Target, a YdbH-family intermembrane phospholipid transport protein from Morganellaceae (possibly a single domain of it): MKRVNNLFEMTDITADLQGFYPITEAKPLVLSNVKVAMLDGTISMAKLALPQHEAAIISLDNLELSRLFTLLKVTQFAASGKVSGELPFFINNNQWIVKDGWLANSSYLTLRLDKDFVDSIDDSNMTAGVAMAWLRYLEISRSWTRVNLSNLGELVLEAEIQGKNPLEDKRRQVNLNYRHQENIFQLWRSLRFGSQLEEWLEKSLSDLGSESE

Starting minibinder, 72 residues: MFVVAFPIPPPDEEIEFSISLRFSKGKFRATIYYYDKNGKSYEYEYELDEDDVEFELIETEDGLLFIFYFDA

Backbone model:
Amino acid sequence: MKRVNNLFEMTDITADLQGFYPITEAKPLVLSNVKVAMLDGTISMAKLALPQHEAAIISLDNLELSRLFTLLKVTQFAASGKVSGELPFFINNNQWIVKDGWLANSSYLTLRLDKDFVDSIDDSNMTAGVAMAWLRYLEISRSWTRVNLSNLGELVLEAEIQGKNPLEDKRRQVNLNYRHQENIFQLWRSLRFGSQLEEWLEKSLSDLGSESE
Amino acid sequence: MFVVAFPIPPPDEEIEFSISLRFSKGKFRATIYYYDKNGKSYEYEYELDEDDVEFELIETEDGLLFIFYFDA
Repeated sequence: MKRVNNLFEMTDITADLQGFYPITEAKPLVLSNVKVAMLDGTISMAKLALPQHEAAIISLDNLELSRLFTLLKVTQFAASGKVSGELPFFINNNQWIVKDGWLANSSYLTLRLDKDFVDSIDDSNMTAGVAMAWLRYLEISRSWTRVNLSNLGELVLEAEIQGKNPLEDKRRQVNLNYRHQENIFQLWRSLRFGSQLEEWLEKSLSDLGSESE
Repeated sequence: MFVVAFPIPPPDEEIEFSISLRFSKGKFRATIYYYDKNGKSYEYEYELDEDDVEFELIETEDGLLFIFYFDA
């Protein structure tokens, strides 16, 4: 963790780092006991060793879905409820990989589409408009999403959702399977750097190294 | 800006280190432990208010740097 930003409403953070100097491949750096209280829940990771020989498990516990949507600037939905999951995580050449991660609801969820968004879809696509009508006001009893992120920045979400729209006279249950794929490589690159500070640090460390010579 | 750096050992000496980071009740706490070749331990502790600090941990070719920024 390089920087704490209070805009995420983090309340408690722990992390432990252990290693040997000078840094070598023979003796790993170990990051452990990582816990961050945010989104009315917890994000944690018990252990990450570098070099990495096994996945580090990022655990998501009871994250408030409405706060997650706010963080991600999702405006076309209003949501309630909590989600939990696990993301098996690798770092490979400064690229993050998630393999066979999952998210599931830990409570009943509600999902309501913004009316203006639904109306714009109805005008442009009748089939999508019919599907969006079922999503206008949805109570979700069960959801399960598989999460994969490749080293090429391809994020794949495969969700299974069981719910109903309580405002429909028929009270039919909906079973929705949804697959989303997008490339987040450009976002990944923009999160990677602050380079001016690194140059300043290298200068400062060289001055300290000169004393040891 | 204020930078706190800890000693970088000579390249021919191995040091075991441990760093514990905590944030709670609006305060950052960092505890840094060193263990010399004889197993003798050294401890440094830093505590800063949330509003007064940013921090980073950076590996460089010259060593490990734990940096605090604050506006005096």

The site centred on an exposed strand of the target, running from Ile13 to Tyr21. The binder's second strand lay antiparallel to it, with backbone hydrogen bonds joining binder Ile15, Phe17, Ile19, Leu21 and Phe23 to target Tyr21, Gly19, Leu17, Ala15 and Ile13, respectively. Binder Phe17 also sat against target Leu17, Gly19, Phe20, Tyr21 and Leu29, while binder Glu14 and Arg22 formed salt bridges with target Lys27 and Asp16. All structures and effects on binding described here were computed, and none was measured in a laboratory.

Round 1 tested p.Pro11Phe/p.Phe17His/p.Arg22Leu/p.Ile67Met, which was predicted to diminish binding sharply. The variant could not be placed reliably on the target. Histidine is more polar than the phenylalanine that had lain among target Leu17, Phe20 and Leu29, and leucine cannot reproduce Arg22's salt bridge to target Asp16. Either change could have mattered, as could those at binder positions 11 and 67, although neither of these had been in steady contact.

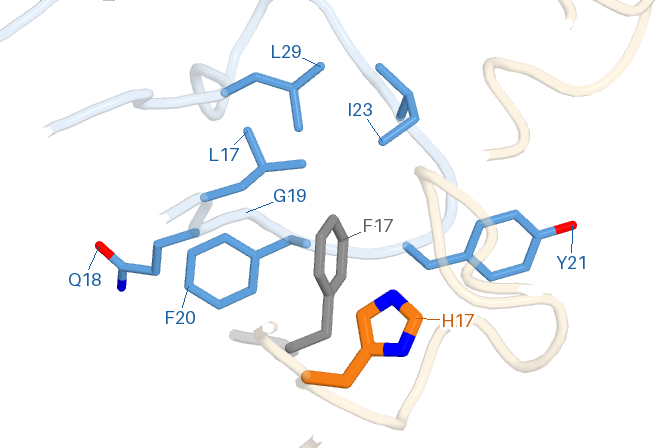
The p.Phe17His mutation laid onto the earlier pose near target Leu17, Phe20, Tyr21 and Leu29, with the old side chain gray, the new one orange and target residues blue. Dashes in these pictures mark polar contacts in a single prediction; the text follows the consensus of the predictions, so the two can differ.

In round 2, p.Ile19Asp underperformed the starting design in silico, and again no dependable pose emerged. Binder Ile19 had met target Leu17 through both backbone hydrogen bonding and nonpolar contact. Aspartate offers a leucine little greasy surface and is costly to strip of water, which probably explains the setback.

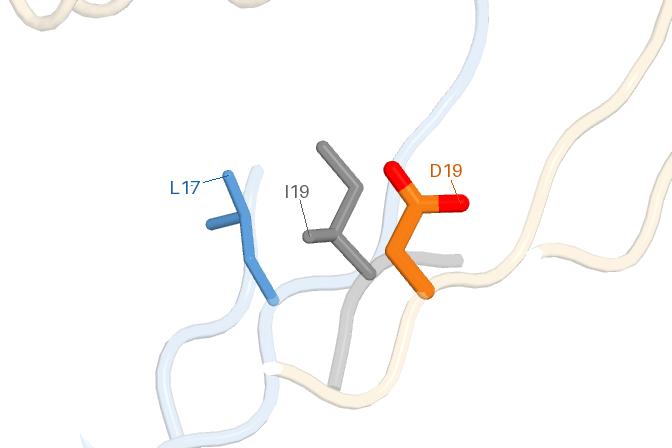
The p.Ile19Asp mutation laid onto the earlier pose beside target Leu17.

Round 3, p.Leu21Met/p.Asp62Glu, left predicted binding essentially unchanged. Binder Met21 kept the backbone bond to target Ala15 and added side-chain contact with it, while position 62 stayed out of the interface. The pose moved, costing binder Phe23 its contact with target Thr11 and binder Glu54 its salt bridge to target Arg3. A flexible nonpolar residue seemed acceptable at position 21, but the starting design remained the incumbent.

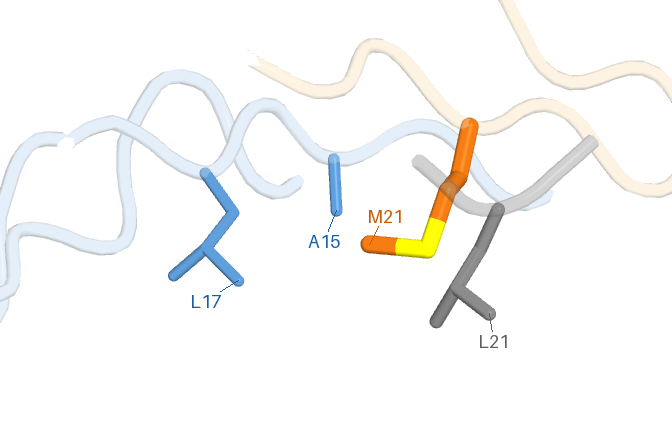
The p.Leu21Met mutation with target Ala15 and Leu17.

With p.Glu14Arg/p.Ser18Asp/p.Leu21Glu/p.Glu56Met in round 4, the modelled interface deteriorated severely. No trustworthy complex was obtained. Arginine put a positive charge where binder Glu14 had paired with target Lys27, and the pairing strand took on acidic residues at positions 18 and 21. Binder Glu56, previously against target Lys2, was replaced as well. Charge repulsion and disturbed strand pairing are both plausible causes.

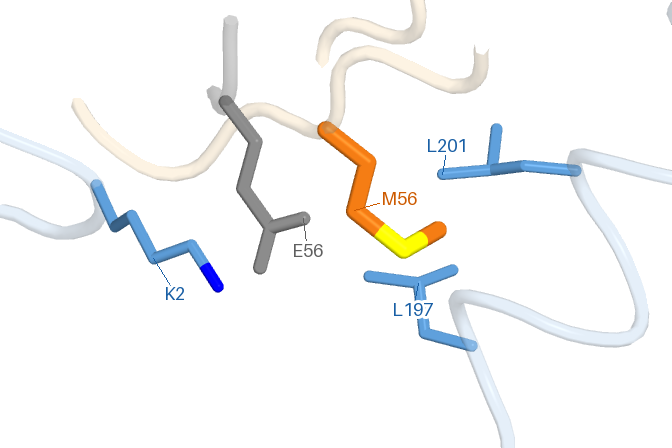
The p.Glu56Met mutation laid onto the earlier pose near target Lys2, Leu197 and Leu201.

Round 5 introduced p.Ser20Gln/p.Glu59Asp, and the calculation favored it. Binder Gln20 gave up the serine's hydrogen bond to target Asp16 and only grazed that residue and Ala15. Binder Asp59, however, hydrogen-bonded to target Tyr21, where the longer glutamate had made no lasting contact. In the adjusted pose, binder Ile15 also settled against that tyrosine, while binder Phe17 left target Leu17 and the bridge to target Arg3 disappeared. Closer engagement of Tyr21 may have outweighed the losses. Both mutations entered the new incumbent.

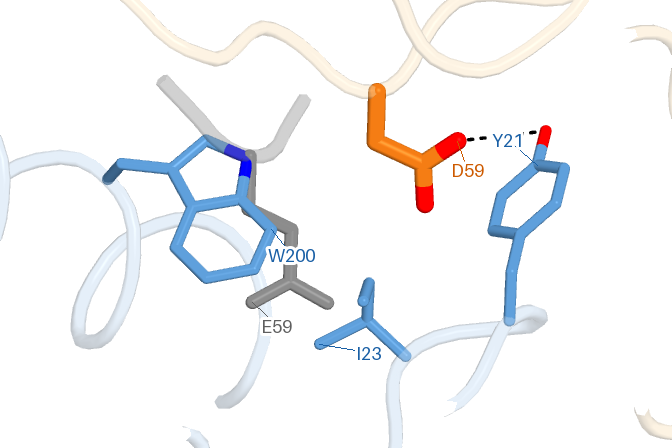
The p.Glu59Asp mutation near target Tyr21, Ile23 and Trp200, with the old binder laid onto the new pose.

The single mutation of round 6, p.Ile19Gln, was predicted to diminish binding. Glutamine preserved the backbone bond to target Leu17 but lost the side-chain contact. As the binder shifted, its Phe6 and Pro10 reached target Tyr21 and its Phe17 regained target Leu17, but its Asp59 and Leu64 let go of the tyrosine. Together with round 2, this suggested that position 19 needed a nonpolar side chain, since even an uncharged polar one fell short.

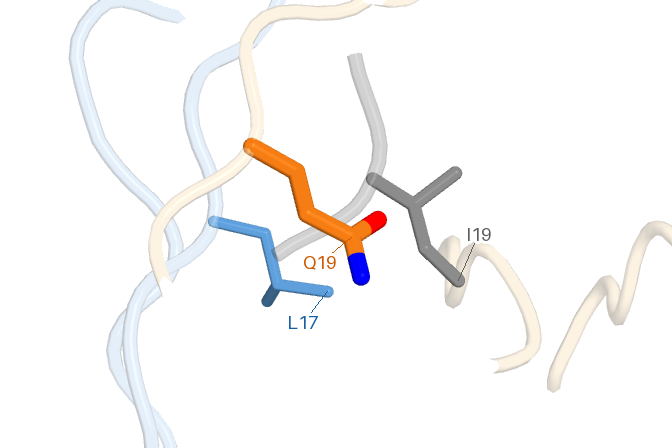
The p.Ile19Gln mutation beside target Leu17.

Round 7 combined p.Glu13Leu/p.Phe17His/p.Phe55Tyr/p.Leu57Ile and was strongly disfavored by the calculation. The binding geometry was left uncertain. Histidine again replaced the binder's central phenylalanine, and binder Leu57, which had rested on target Trp200, was exchanged too. Binder Glu13 and Phe55 had only brushed target Tyr21 and Gln196. Its recurrence made His17 a suspect, though it was never tested alone.

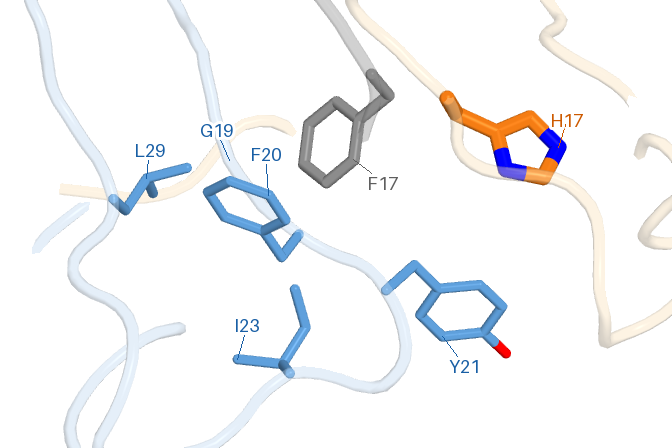
The p.Phe17His mutation laid onto the earlier pose near target Gly19, Phe20, Tyr21 and Leu29.

In round 8, p.Ile8Val/p.Phe17Trp/p.Phe23Leu/p.Ala72Asn outperformed the incumbent in silico. Binder Trp17 kept the backbone bond to target Gly19 and the contacts with Phe20 and Leu29, traded Tyr21 for Leu17 and Gln18, and hydrogen-bonded to the backbone of Phe20. Tryptophan's broad ring and its NH donor plausibly suited this patch. Meanwhile, binder Val8 made firmer contact with target Tyr21 than isoleucine had, binder Leu23 held target Ile13 but released Thr11, and binder Asn72 stayed clear. All four mutations were carried forward, with the credit unresolved among them.

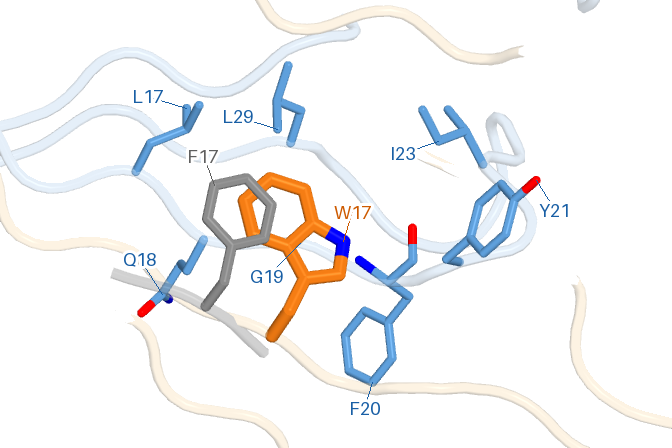
The p.Phe17Trp mutation among target Leu17, Gln18, Gly19, Phe20, Tyr21 and Leu29.

A large drop in predicted binding followed p.Phe6Asp/p.Ile15Arg/p.Glu16Tyr/p.Val53Asp in round 9. The variant had no well-defined position on the target. Binder Ile15 had been backbone-paired with target Tyr21, and binder Glu16 had lain against target Phe20. Binder Phe6 and Val53 had scarcely met the target, but turning three nonpolar residues into charged ones could have unsettled the binder's own fold as well as the interface.

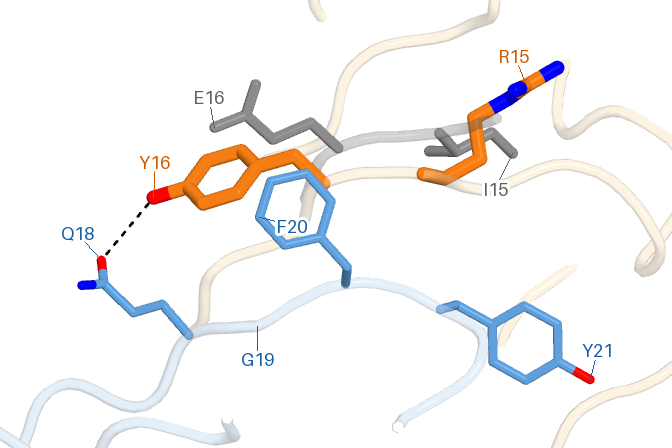
The p.Ile15Arg/p.Glu16Tyr mutations beside target Gln18, Gly19, Phe20 and Tyr21.

Round 10 tried p.Leu21Val/p.Leu57Lys/p.Gly63Ser/p.Leu64Ile, and the modelled interface deteriorated greatly. No credible pose was found. In the incumbent, binder Leu21 reached target Trp200 and binder Leu64 lay against target Tyr21. Valine and isoleucine branch closer to the backbone than leucine and may have fitted these places poorly. Binder positions 57 and 63 had made only glancing contacts, though a new charge and a lost glycine could also have mattered.

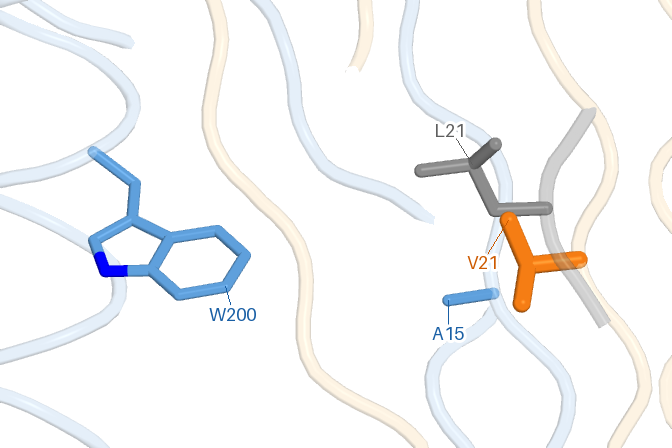
The p.Leu21Val mutation with target Ala15 and Trp200.

The calculation heavily disfavored round 11's p.Leu21Asp/p.Phe55Trp/p.Glu56Phe/p.Leu64Phe. This variant also lacked a reliable placement. Binder Leu21 and Phe55 had both touched target Trp200, so that nonpolar cluster received a charge and a larger ring at once. Further bulk arrived at binder position 56, near target Lys203, and at position 64, against target Tyr21. Crowding or a buried charge might have been responsible.

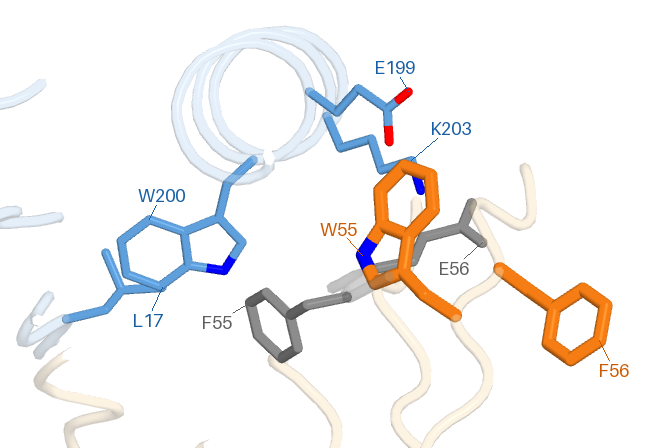
The p.Phe55Trp/p.Glu56Phe mutations laid onto the earlier pose near target Leu17, Glu199, Trp200 and Lys203.

In round 12, p.Glu16Ser performed about as well as the incumbent in silico. Serine touched target Phe20 just as glutamate had, implying that neither the charge nor the length of this binder side chain was essential. The incumbent kept Glu16.

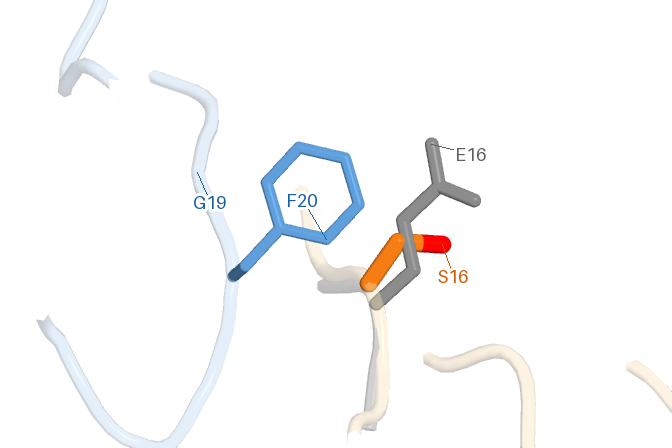
The p.Glu16Ser mutation beside target Gly19 and Phe20.

Round 13 paired p.Leu21Ile/p.Phe55Tyr, which was predicted to diminish binding substantially. Binder Ile21 retained the backbone bond to target Ala15, but both new side chains lost target Trp200. The pose slid, separating binder Val8 and Asp59 from target Tyr21, and binder Ile19 from target Leu17. Moving a branch point and adding a hydroxyl look conservative, yet together they apparently spoiled a closely fitted nonpolar patch.

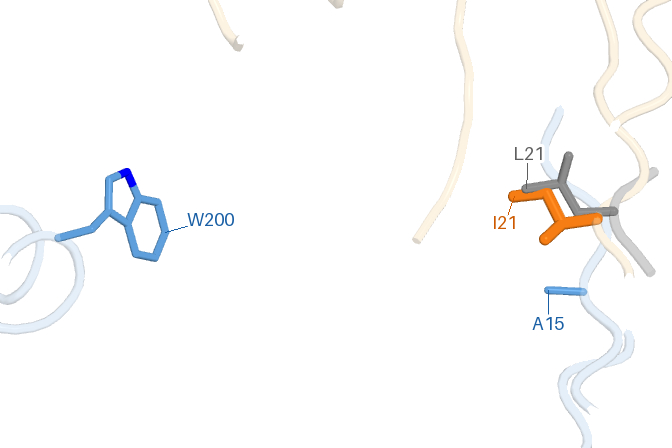
The p.Leu21Ile mutation with target Ala15 and Trp200.

For p.Pro9Asn/p.Leu21Gln/p.Arg22Tyr/p.Leu64Val, in round 14, the modelled interface deteriorated markedly. The binder adopted a different pose. Its Asn9 lacked the proline's contacts with target Tyr21 and Pro22, and its Val64 also lost Tyr21. Binder Gln21 stayed with target Ala15 but left Trp200. Binder Tyr22 still touched target Thr14, without arginine's salt bridge to Asp16 or hydrogen bond to the Ala15 backbone. With losses at both ends of the strand, no single mutation could be blamed.

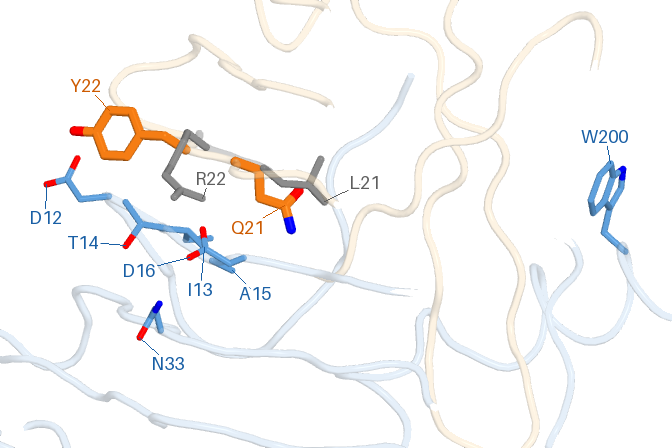
The p.Leu21Gln/p.Arg22Tyr mutations near target Thr14, Ala15, Asp16 and Trp200.

Round 15 made one change, p.Leu23Trp, which was predicted to boost binding. Like leucine, the binder's tryptophan paired with the backbone of target Ile13 and lay against that residue. Elsewhere, binder Arg22 and Ser24 lost hydrogen bonds to target Ala15 and Asp12, so the contacts alone did not explain the gain. The larger ring may have covered the nonpolar surface more fully. This variant became the incumbent.

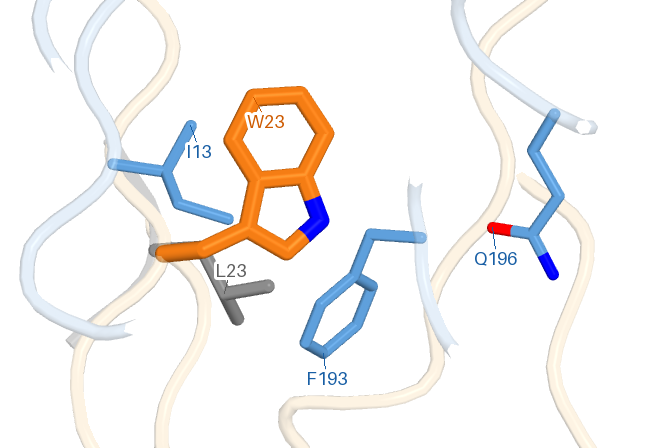
The p.Leu23Trp mutation with target Ile13, Phe193 and Gln196.

In round 16, p.Glu14Met/p.Gln20Val/p.Leu57Gln/p.Asp59Asn underperformed badly in silico, yielding no convincing complex. Methionine removed the charge through which binder Glu14 had paired with target Lys27. The other mutations altered binder residues that had touched target Asp16, Leu17 (faintly) and Ile23, respectively. As in round 4, losing the salt bridge was a possible contributor.

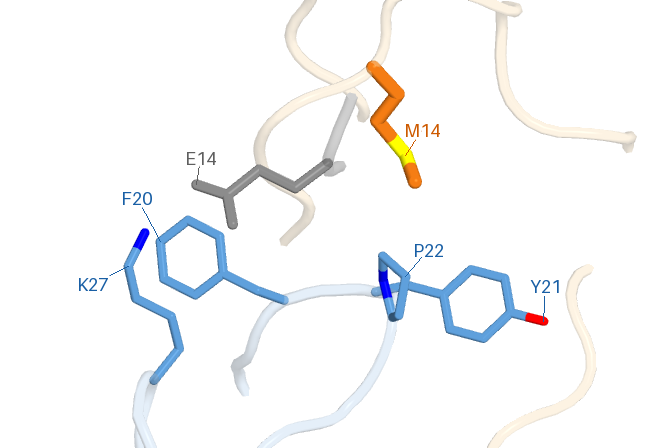
The p.Glu14Met mutation laid onto the earlier pose near target Phe20, Tyr21, Pro22 and Lys27.

Round 17, p.Glu14Phe/p.Glu16Gly/p.Phe55Ile/p.Glu56Phe, was strongly disfavored by the calculation. Binder Phe14 exchanged target Phe20 and the Lys27 salt bridge for Tyr21, Gly16 merely skimmed the target strand, and Ile55 lost contact. Binder Phe56 did reach target Trp200 and Leu201, and binder Phe2 found target Leu29. In the shifted pose, however, binder Pro9 and Ile15 lost their hold on the Tyr21 side chain, and binder Trp17 lost its hydrogen bond to target Phe20. The new nonpolar contacts apparently could not compensate.

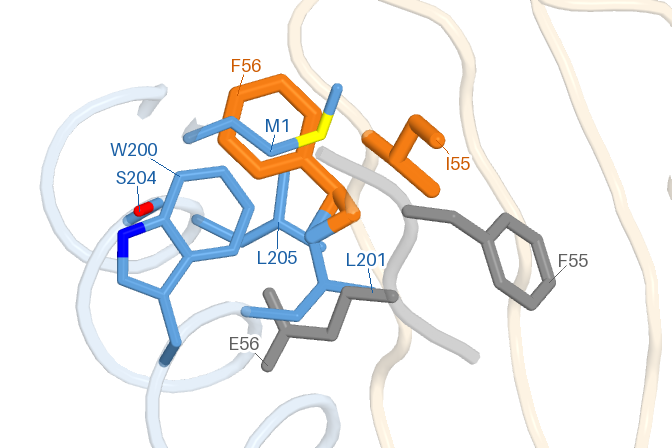
The p.Phe55Ile/p.Glu56Phe mutations near target Trp200, Leu201, Ser204 and Leu205, with the old binder laid onto the new pose.

With p.Ile15Leu/p.Asp51Asn in round 18, the modelled interface deteriorated. Binder Leu15 kept the backbone bond to target Tyr21 but not the side-chain contact, and neutral Asn51 lost the aspartate's salt bridge to target Arg192. Binder Ser24 regained its hydrogen bond to target Asp12, which seemingly did not offset these losses.

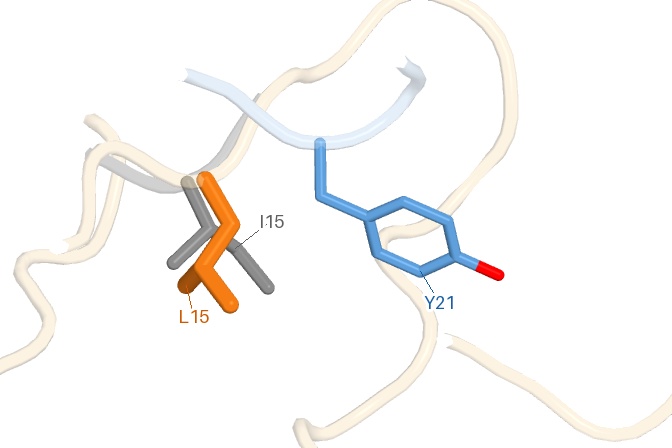
The p.Ile15Leu mutation beside target Tyr21.

The best design overall was the incumbent from round 15, carrying p.Ile8Val/p.Phe17Trp/p.Ser20Gln/p.Phe23Trp/p.Glu59Asp/p.Ala72Asn. It far outperformed the starting design in silico, and its interface was predicted with confidence.

Final sequence: MFVVAFPVPPPDEEIEWSIQLRWSKGKFRATIYYYDKNGKSYEYEYELDEDDVEFELIDTEDGLLFIFYFDN

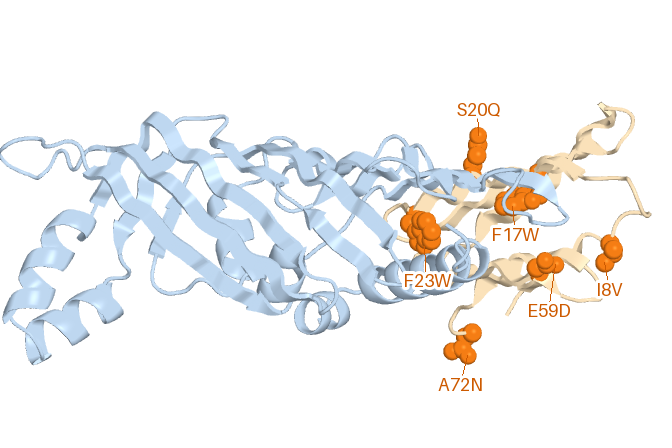
The whole final complex, with the target pale blue, the binder pale orange and the side chains that differ from the start as orange spheres.

The predictions favored a binder strand paired along target Ile13 to Tyr21, with nonpolar side chains at binder positions 15, 17, 19, 21 and 23. Single mutations gave the firmest evidence: isoleucine beat aspartate and glutamine at position 19, against target Leu17, and tryptophan beat leucine at position 23, against target Ile13. Position 16 tolerated serine as well as glutamate.

Combined mutations pointed, less certainly, to tryptophan at binder position 17, beside target Phe20 and Leu29, and to leucine or methionine at position 21. The favored design surrounded target Tyr21 with binder Pro9, Ile15 and Leu64, and set binder Gln20 against target Asp16 and binder Asp59 against target Ile23. It also kept salt bridges from binder Glu14, Arg22 and Asp51 to target Lys27, Asp16 and Arg192.

The calculations argued chiefly against polar residues at binder position 19. They also disfavored combinations that placed histidine at position 17, put polar or beta-branched residues at position 21, replaced Phe55 or Leu64, or removed those salt bridges.